# Mutating a minibinder against an archaeal SDR family oxidoreductase

The target was an SDR family oxidoreductase from Archaea.

Target sequence: MIRLVESLAEEVKSKGINVNCILPSIIDTEPNRRAMPNADFSKWVKPSEIARIILFLATEDSRPINGAAIPVFGLA

Starting binder: DRARREAEETQREIADDLRRLLAEHPEVSARRPKSVVRPARPPGPGGPPFFIIVAISLSPRAGAAARRTLERVVRRLAQ

This is the structural model for those sequences.
């Protein structure tokens, strides 16, 4: 997957499209809470936090970030 | 299978949150950020359970050609 992201990013770079990936740990979802009821949920990354990172990757400030694999592990 | 279902559910939650954020940020929305969630296969020890792939058009006025390229990228990543 990481090599595919790098390859796609290079392939479509001339068309003005950035391609990156996020590597999460455990995401705070209802199914994960049910599967791991004794875990400290406050250590998990939330879908809303991932969405904010996606928003940032669409800003002009992040434009040079392309073909990257970005760890987003929260506190877990 | 279960990993695929989890990936699809996670993708929907992230997409819902992103949609709400984009409604408040029209300048970013014009760049058409798309995300695809894929299960890691095979899952490695200590590796991520999912990959979240993000494709964004850098043109503030994403036209039909940029839209078609984004759709093609998303389709290839979903396979």
């Amino acid at each position: 997957m990481i090599r595919l992201v790098e390859s796609l990013a290079e392939e479509v770079k001339s068309k003005g499209i950035n391609v990156n990936c996020i590597l999460p740990s455990i995401i705070d979802t209802e199914p994960n809470r049910r599967a791991m009821p004794n875990a400290d949920f406050s250590k998990w990354v939330k879908p809303s936090e991932i969405a904010r990172i996606i928003l940032f990757l669409a800003t002009e400030d992040s434009r040079p970030i392309n073909g990257a694999a970005i760890p987003v592990f929260g506190l877990a | 299978d279960r990993a695929r279902r989890e990936a699809e559910e996670t993708q929907r939650e992230i997409a819902d949150d992103l949609r709400r954020l984009l409604a408040e940020h029209p300048e970013v929305s014009a760049r058409r950020p798309k995300s695809v969630v894929r299960p890691a296969r095979p899952p490695g020890p200590g590796g991520p359970p999912f990959f979240i792939i993000v494709a964004i058009s850098l043109s503030p006025r994403a036209g039909a050609a940029a839209r078609r390229t984004l759709e093609r990228v998303v389709r290839r990543l979903a396979q």

Every structure here was predicted, and every effect on binding was computed from those models rather than measured.

## Strand 2 and helix 1

The first mutant, I52->L with I56->Y in the binder's strand 2, was expected to be a weaker binder than the starting design, which remained the incumbent. The isoleucines had made backbone hydrogen bonds to target I22 and N18. In a shifted pose these were gone, with L52 against target M1, C21 and L23, and Y56 against target V19. Neither mutation could be blamed alone.

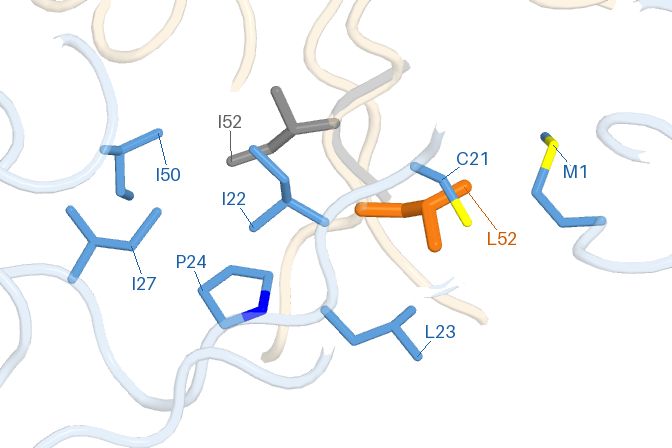
I52->L near target M1, C21, I22 and L23, with the old side chain gray, the new one orange and target residues blue. Throughout, dashed lines are the polar contacts of just the one model drawn; some don't hold up in repeat predictions, and the text doesn't count them.

D17->Y with L18->V, in helix 1, left predicted binding essentially unchanged. The tyrosine gave up a hydrogen bond to the target's S48 backbone but lay against P47 and S48, while the valine kept target I54 and added A51 as the pose moved. New nonpolar contact may have offset the lost bond.

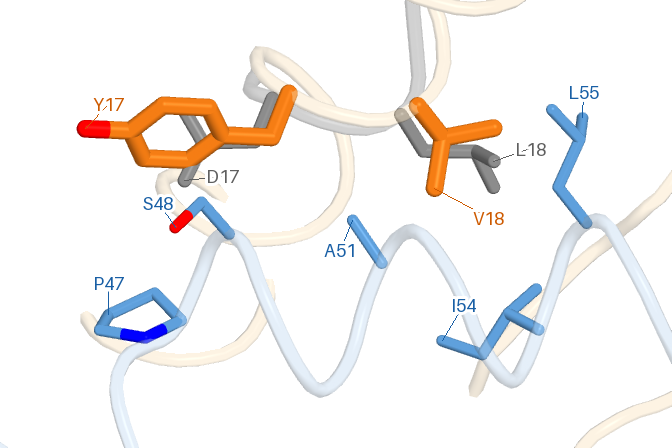
D17->Y and L18->V beside target P47, S48, A51 and I54.

Predicted binding was also about the same with A55->E in strand 2. The alanine had only grazed the target, whereas the glutamate paired its backbone with target N20 and touched I54 and L57. Those had been binder V54's partners, suggesting that the strand had slid by a residue and merely reassigned its contacts.

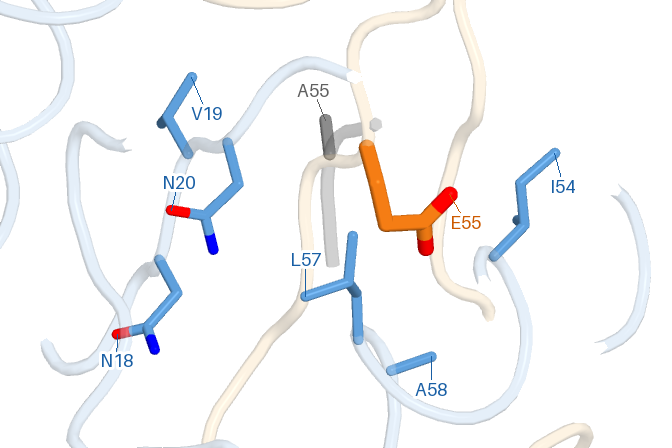
A55->E with target N20, I54 and L57.

Combining L21->F in helix 1 with L58->Q, just beyond strand 2, greatly reduced predicted binding. L21 had rested on target A51 and R52, and L58 had made a backbone hydrogen bond to target G16 while touching N18 and R63. The mutant could not be placed reliably, so the cause remained unclear.

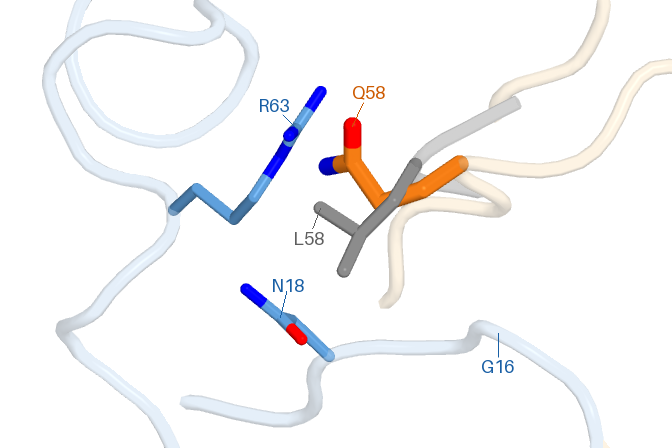
L58->Q with target G16, N18 and R63.

V54->G in strand 2 improved predicted binding, and this mutant became the incumbent. The valine had paired with the target's N20 backbone and touched I54 and L57, while the glycine made hardly any contact. Helix 1, however, gained contacts with target I27, A51 and L55, and binder I52 now faced target M1, I2, C21 and L23. Removing the branched side chain perhaps let the strand settle into another register and the helix fit more closely.

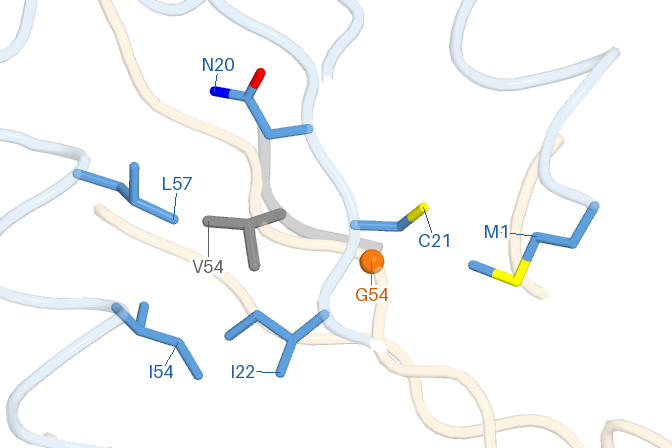
V54->G among target N20, C21, I54 and L57.

## The helices and the approach to strand 2

On the G54 background, T10->I in helix 1 and R76->N in helix 3 made no appreciable difference to predicted binding. The isoleucine kept target I27 and added T29. The short, neutral asparagine lost the arginine's salt bridge to target E11 and scarcely reached L8. The effects may have cancelled, or both may have been small.

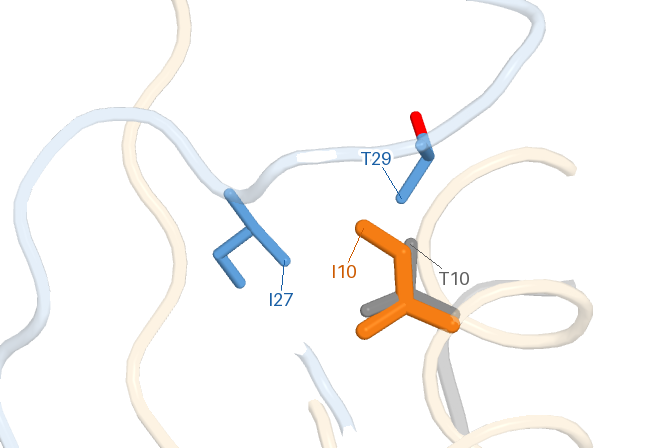
T10->I next to target I27 and T29.

The mutant carrying P49->Y, in the loop before strand 2, and I52->E was expected to be a stronger binder, and both mutations were carried forward. Where the proline had only brushed target N32, the tyrosine hydrogen-bonded to it through its own backbone and leaned on target P31. Neighbouring F50 picked up target S25. E52 kept target M1 and L23 but let go of I2 and C21. A better-seated loop was a plausible explanation, although neither mutation was tested alone.

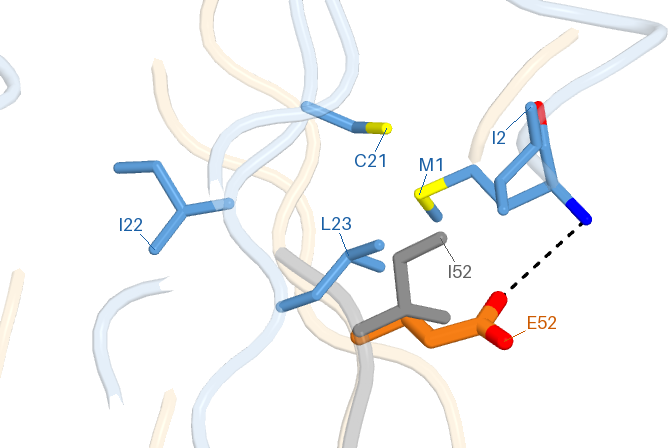
I52->E with target M1, I2, C21 and L23.

Against this new incumbent, E13->N in helix 1 with A66->R in helix 3 sharply reduced predicted binding. The shorter asparagine largely withdrew from target P47, the arginine hardly engaged target K15 any more than the alanine had, and binder E52 lost target L23. These modest changes did not explain so large a drop.

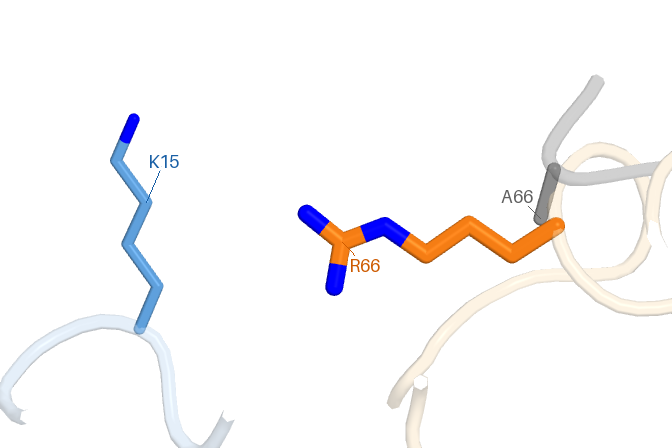
A66->R near target K15, with the old binder laid onto the new pose.

L18->F in helix 1 together with E52->N was expected to give a much weaker binder. L18 had sat against the target's hydrophobic I54 and L55, and E52 against its M1 and L23. No trustworthy pose emerged, so crowding by the ring and insufficient reach of the asparagine were only possibilities.

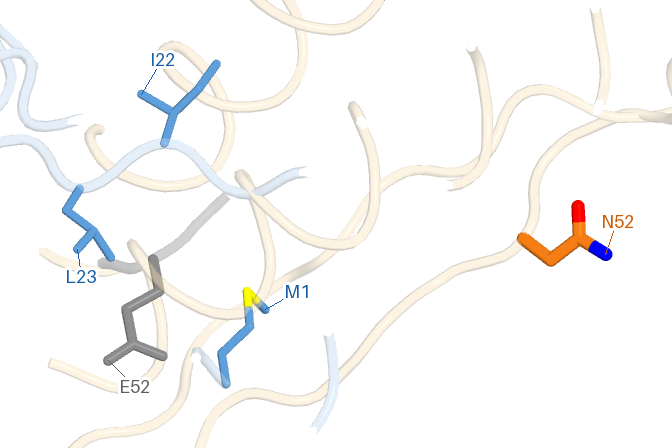
E52->N near target M1, I22 and L23, with the mutant laid onto the earlier design's pose.

## Helices 2 and 3

With V28->L in helix 2 and V73->L in helix 3, predicted binding stayed about level. L28 held target L55 and exchanged A58 for T59, while L73 held target V12 and exchanged V19 for L8. Both sites seemed to accommodate a slightly larger aliphatic side chain without profiting from it.

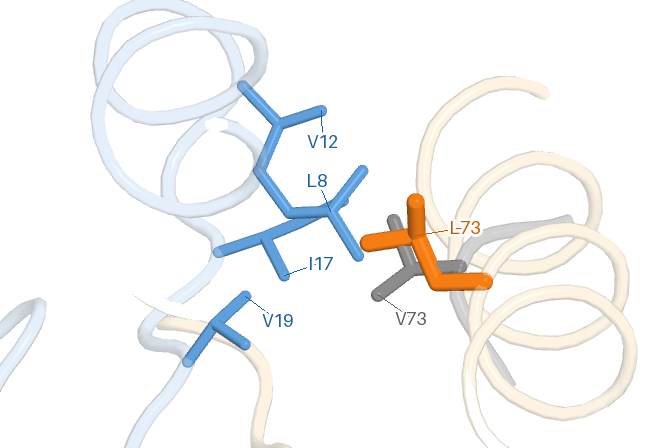
V73->L among target L8, V12, I17 and V19.

R31->F in helix 2 likewise left predicted binding unchanged. The arginine's hydrogen bond to the target's A58 backbone and its salt bridge to E60 gave way to a ring lying across target A58, T59, E60 and R63. Binder R61 took up a salt bridge with target E60, which may have compensated.

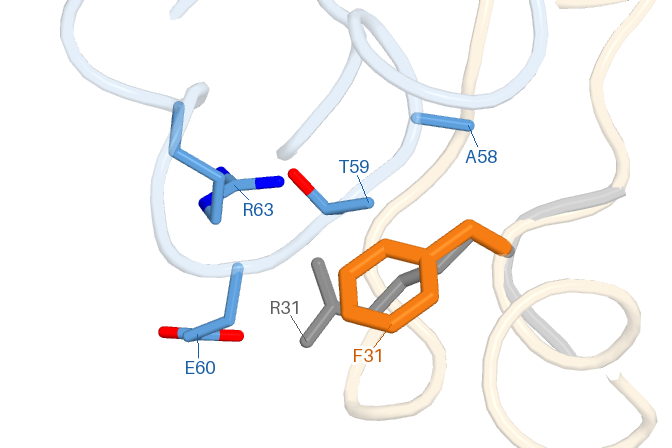
R31->F beside target A58, T59, E60 and R63.

## Strand 2, its flanking loops and the helices

I53->K in strand 2, paired with V73->I, reduced predicted binding severely. I53 had made a backbone hydrogen bond to target I22 and nestled among I22, P24 and I50, and V73 had touched target V12 and V19. The mutant had no dependable pose. Since position 73 had tolerated leucine, a lysine charge in that nonpolar patch was the likelier cause, though the isoleucine could not be cleared.

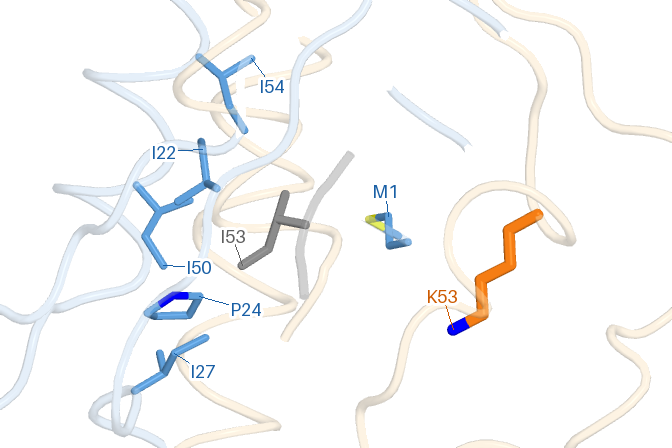
I53->K near target I22, P24 and I50, with the mutant laid onto the earlier design's pose.

The mutant with E13->D and, in the loop before strand 2, F50->W was expected to be a weaker binder. The aspartate preserved the contact with target P47. The phenylalanine had covered target S25 and I26, but the tryptophan only skimmed S25, suggesting that the larger ring fitted poorly. Shortening residue 13 might also have contributed.

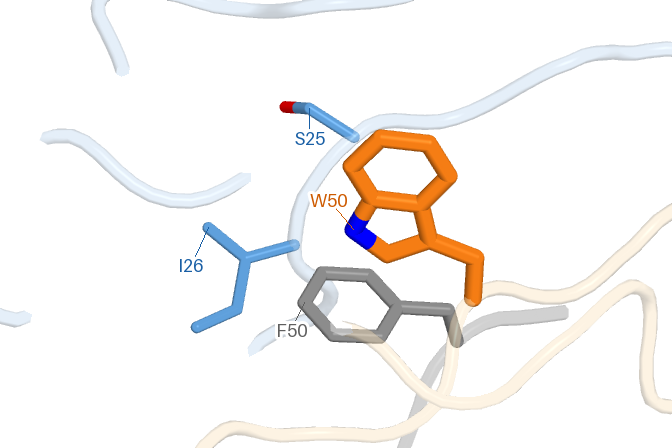
F50->W alongside target S25 and I26.

L77->Y, near the end of helix 3, had little effect on predicted binding. The tyrosine met target L4 and L8 just as the leucine had, so an aromatic ring apparently served this hydrophobic surface about equally well.

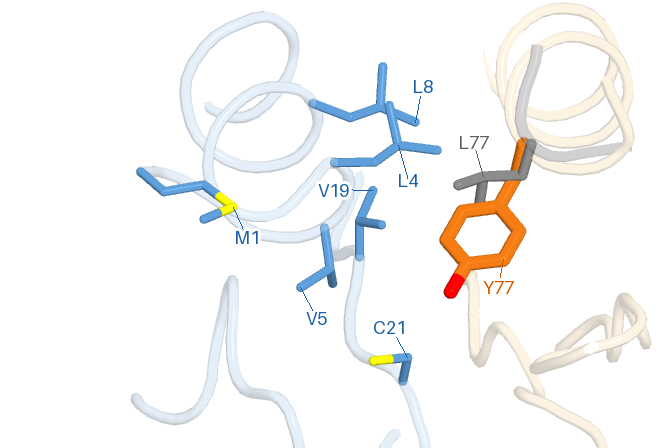
L77->Y with target M1, L4, V5 and L8.

D17->A in helix 1 and S59->P, in the loop after strand 2, improved predicted binding and passed into the incumbent. The alanine still touched target S48 without hydrogen-bonding to it. The proline lost the serine's hydrogen bonds to target G16 but lay against both G16 and I17, and binder L58 also reached target I17. Alanine may have steadied the helix and proline the loop, but their contributions were not separated.

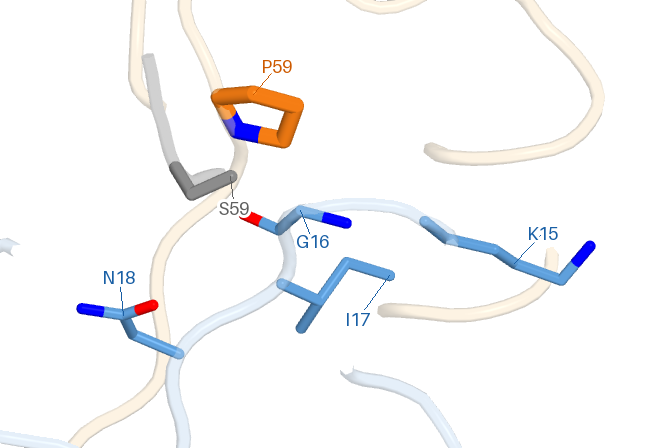
S59->P near target K15, G16, I17 and N18.

On that background, V28->P in helix 2 reduced predicted binding. The valine had bridged target L55 and A58, whereas the proline found no consistent partner. Binder H25 also lost target L55, and R31 lost its hydrogen bond to target A58. Because leucine had been tolerated here, proline probably disturbed the local backbone.

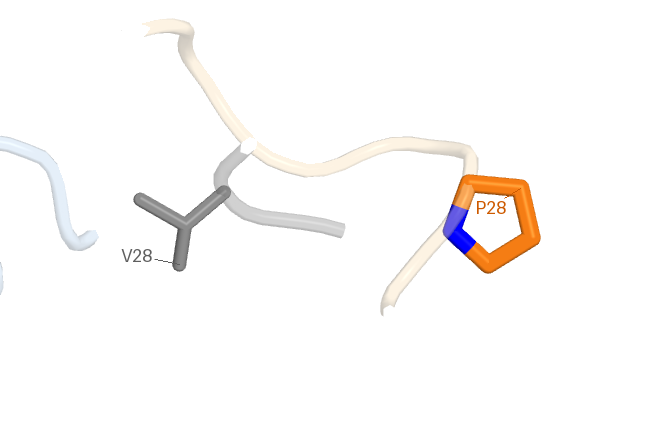
V28->P, with the old binder laid onto the new pose and no target residue close enough to draw.

## The whole interface

The best design carried D17->A, P49->Y, I52->E, V54->G and S59->P, and was expected to be a much stronger binder than the starting design, with a confidently predicted interface.

Final binder: DRARREAEETQREIADALRRLLAEHPEVSARRPKSVVRPARPPGPGGPYFFEIGAISLPPRAGAAARRTLERVVRRLAQ

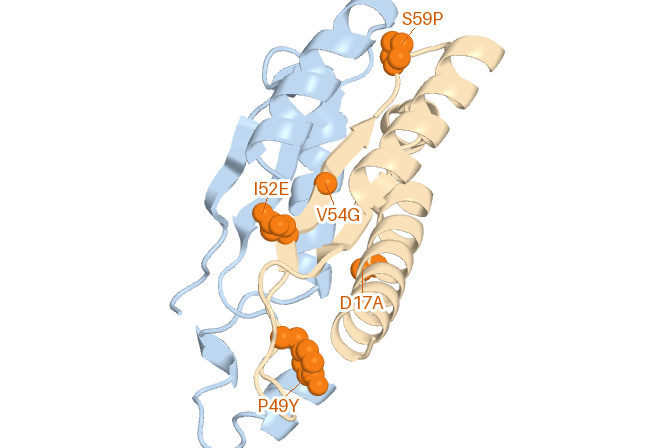
The final complex, with the target pale blue, the binder pale orange and side chains that differ from the start as orange spheres.

The predictions favored a binder strand paired with the target's strand, with binder I53, A55 and S57 bonded through the backbone to target I22, N20 and N18, respectively. They favored a hydrophobic side chain at 53 and glycine over valine at 54. In the flanking loops they preferred Y49, F50 and P59, although each was tested only alongside another mutation.

Around the strand, aliphatic binder residues 14, 18, 21 and 28 covered the target helix from P47 to A58. Hydrophobic residues at 73 and 77 met target L4, L8 and V12, with some latitude in size. The salt bridges from binder R31 and R76 appeared replaceable.

The models argued most directly against proline at 28. Less certainly, because the evidence came from paired mutations, they argued against a charge at 53, bulkier rings at 18, 21 or 50, shorter side chains at 13 or 52, glutamine at 58 and arginine at 66.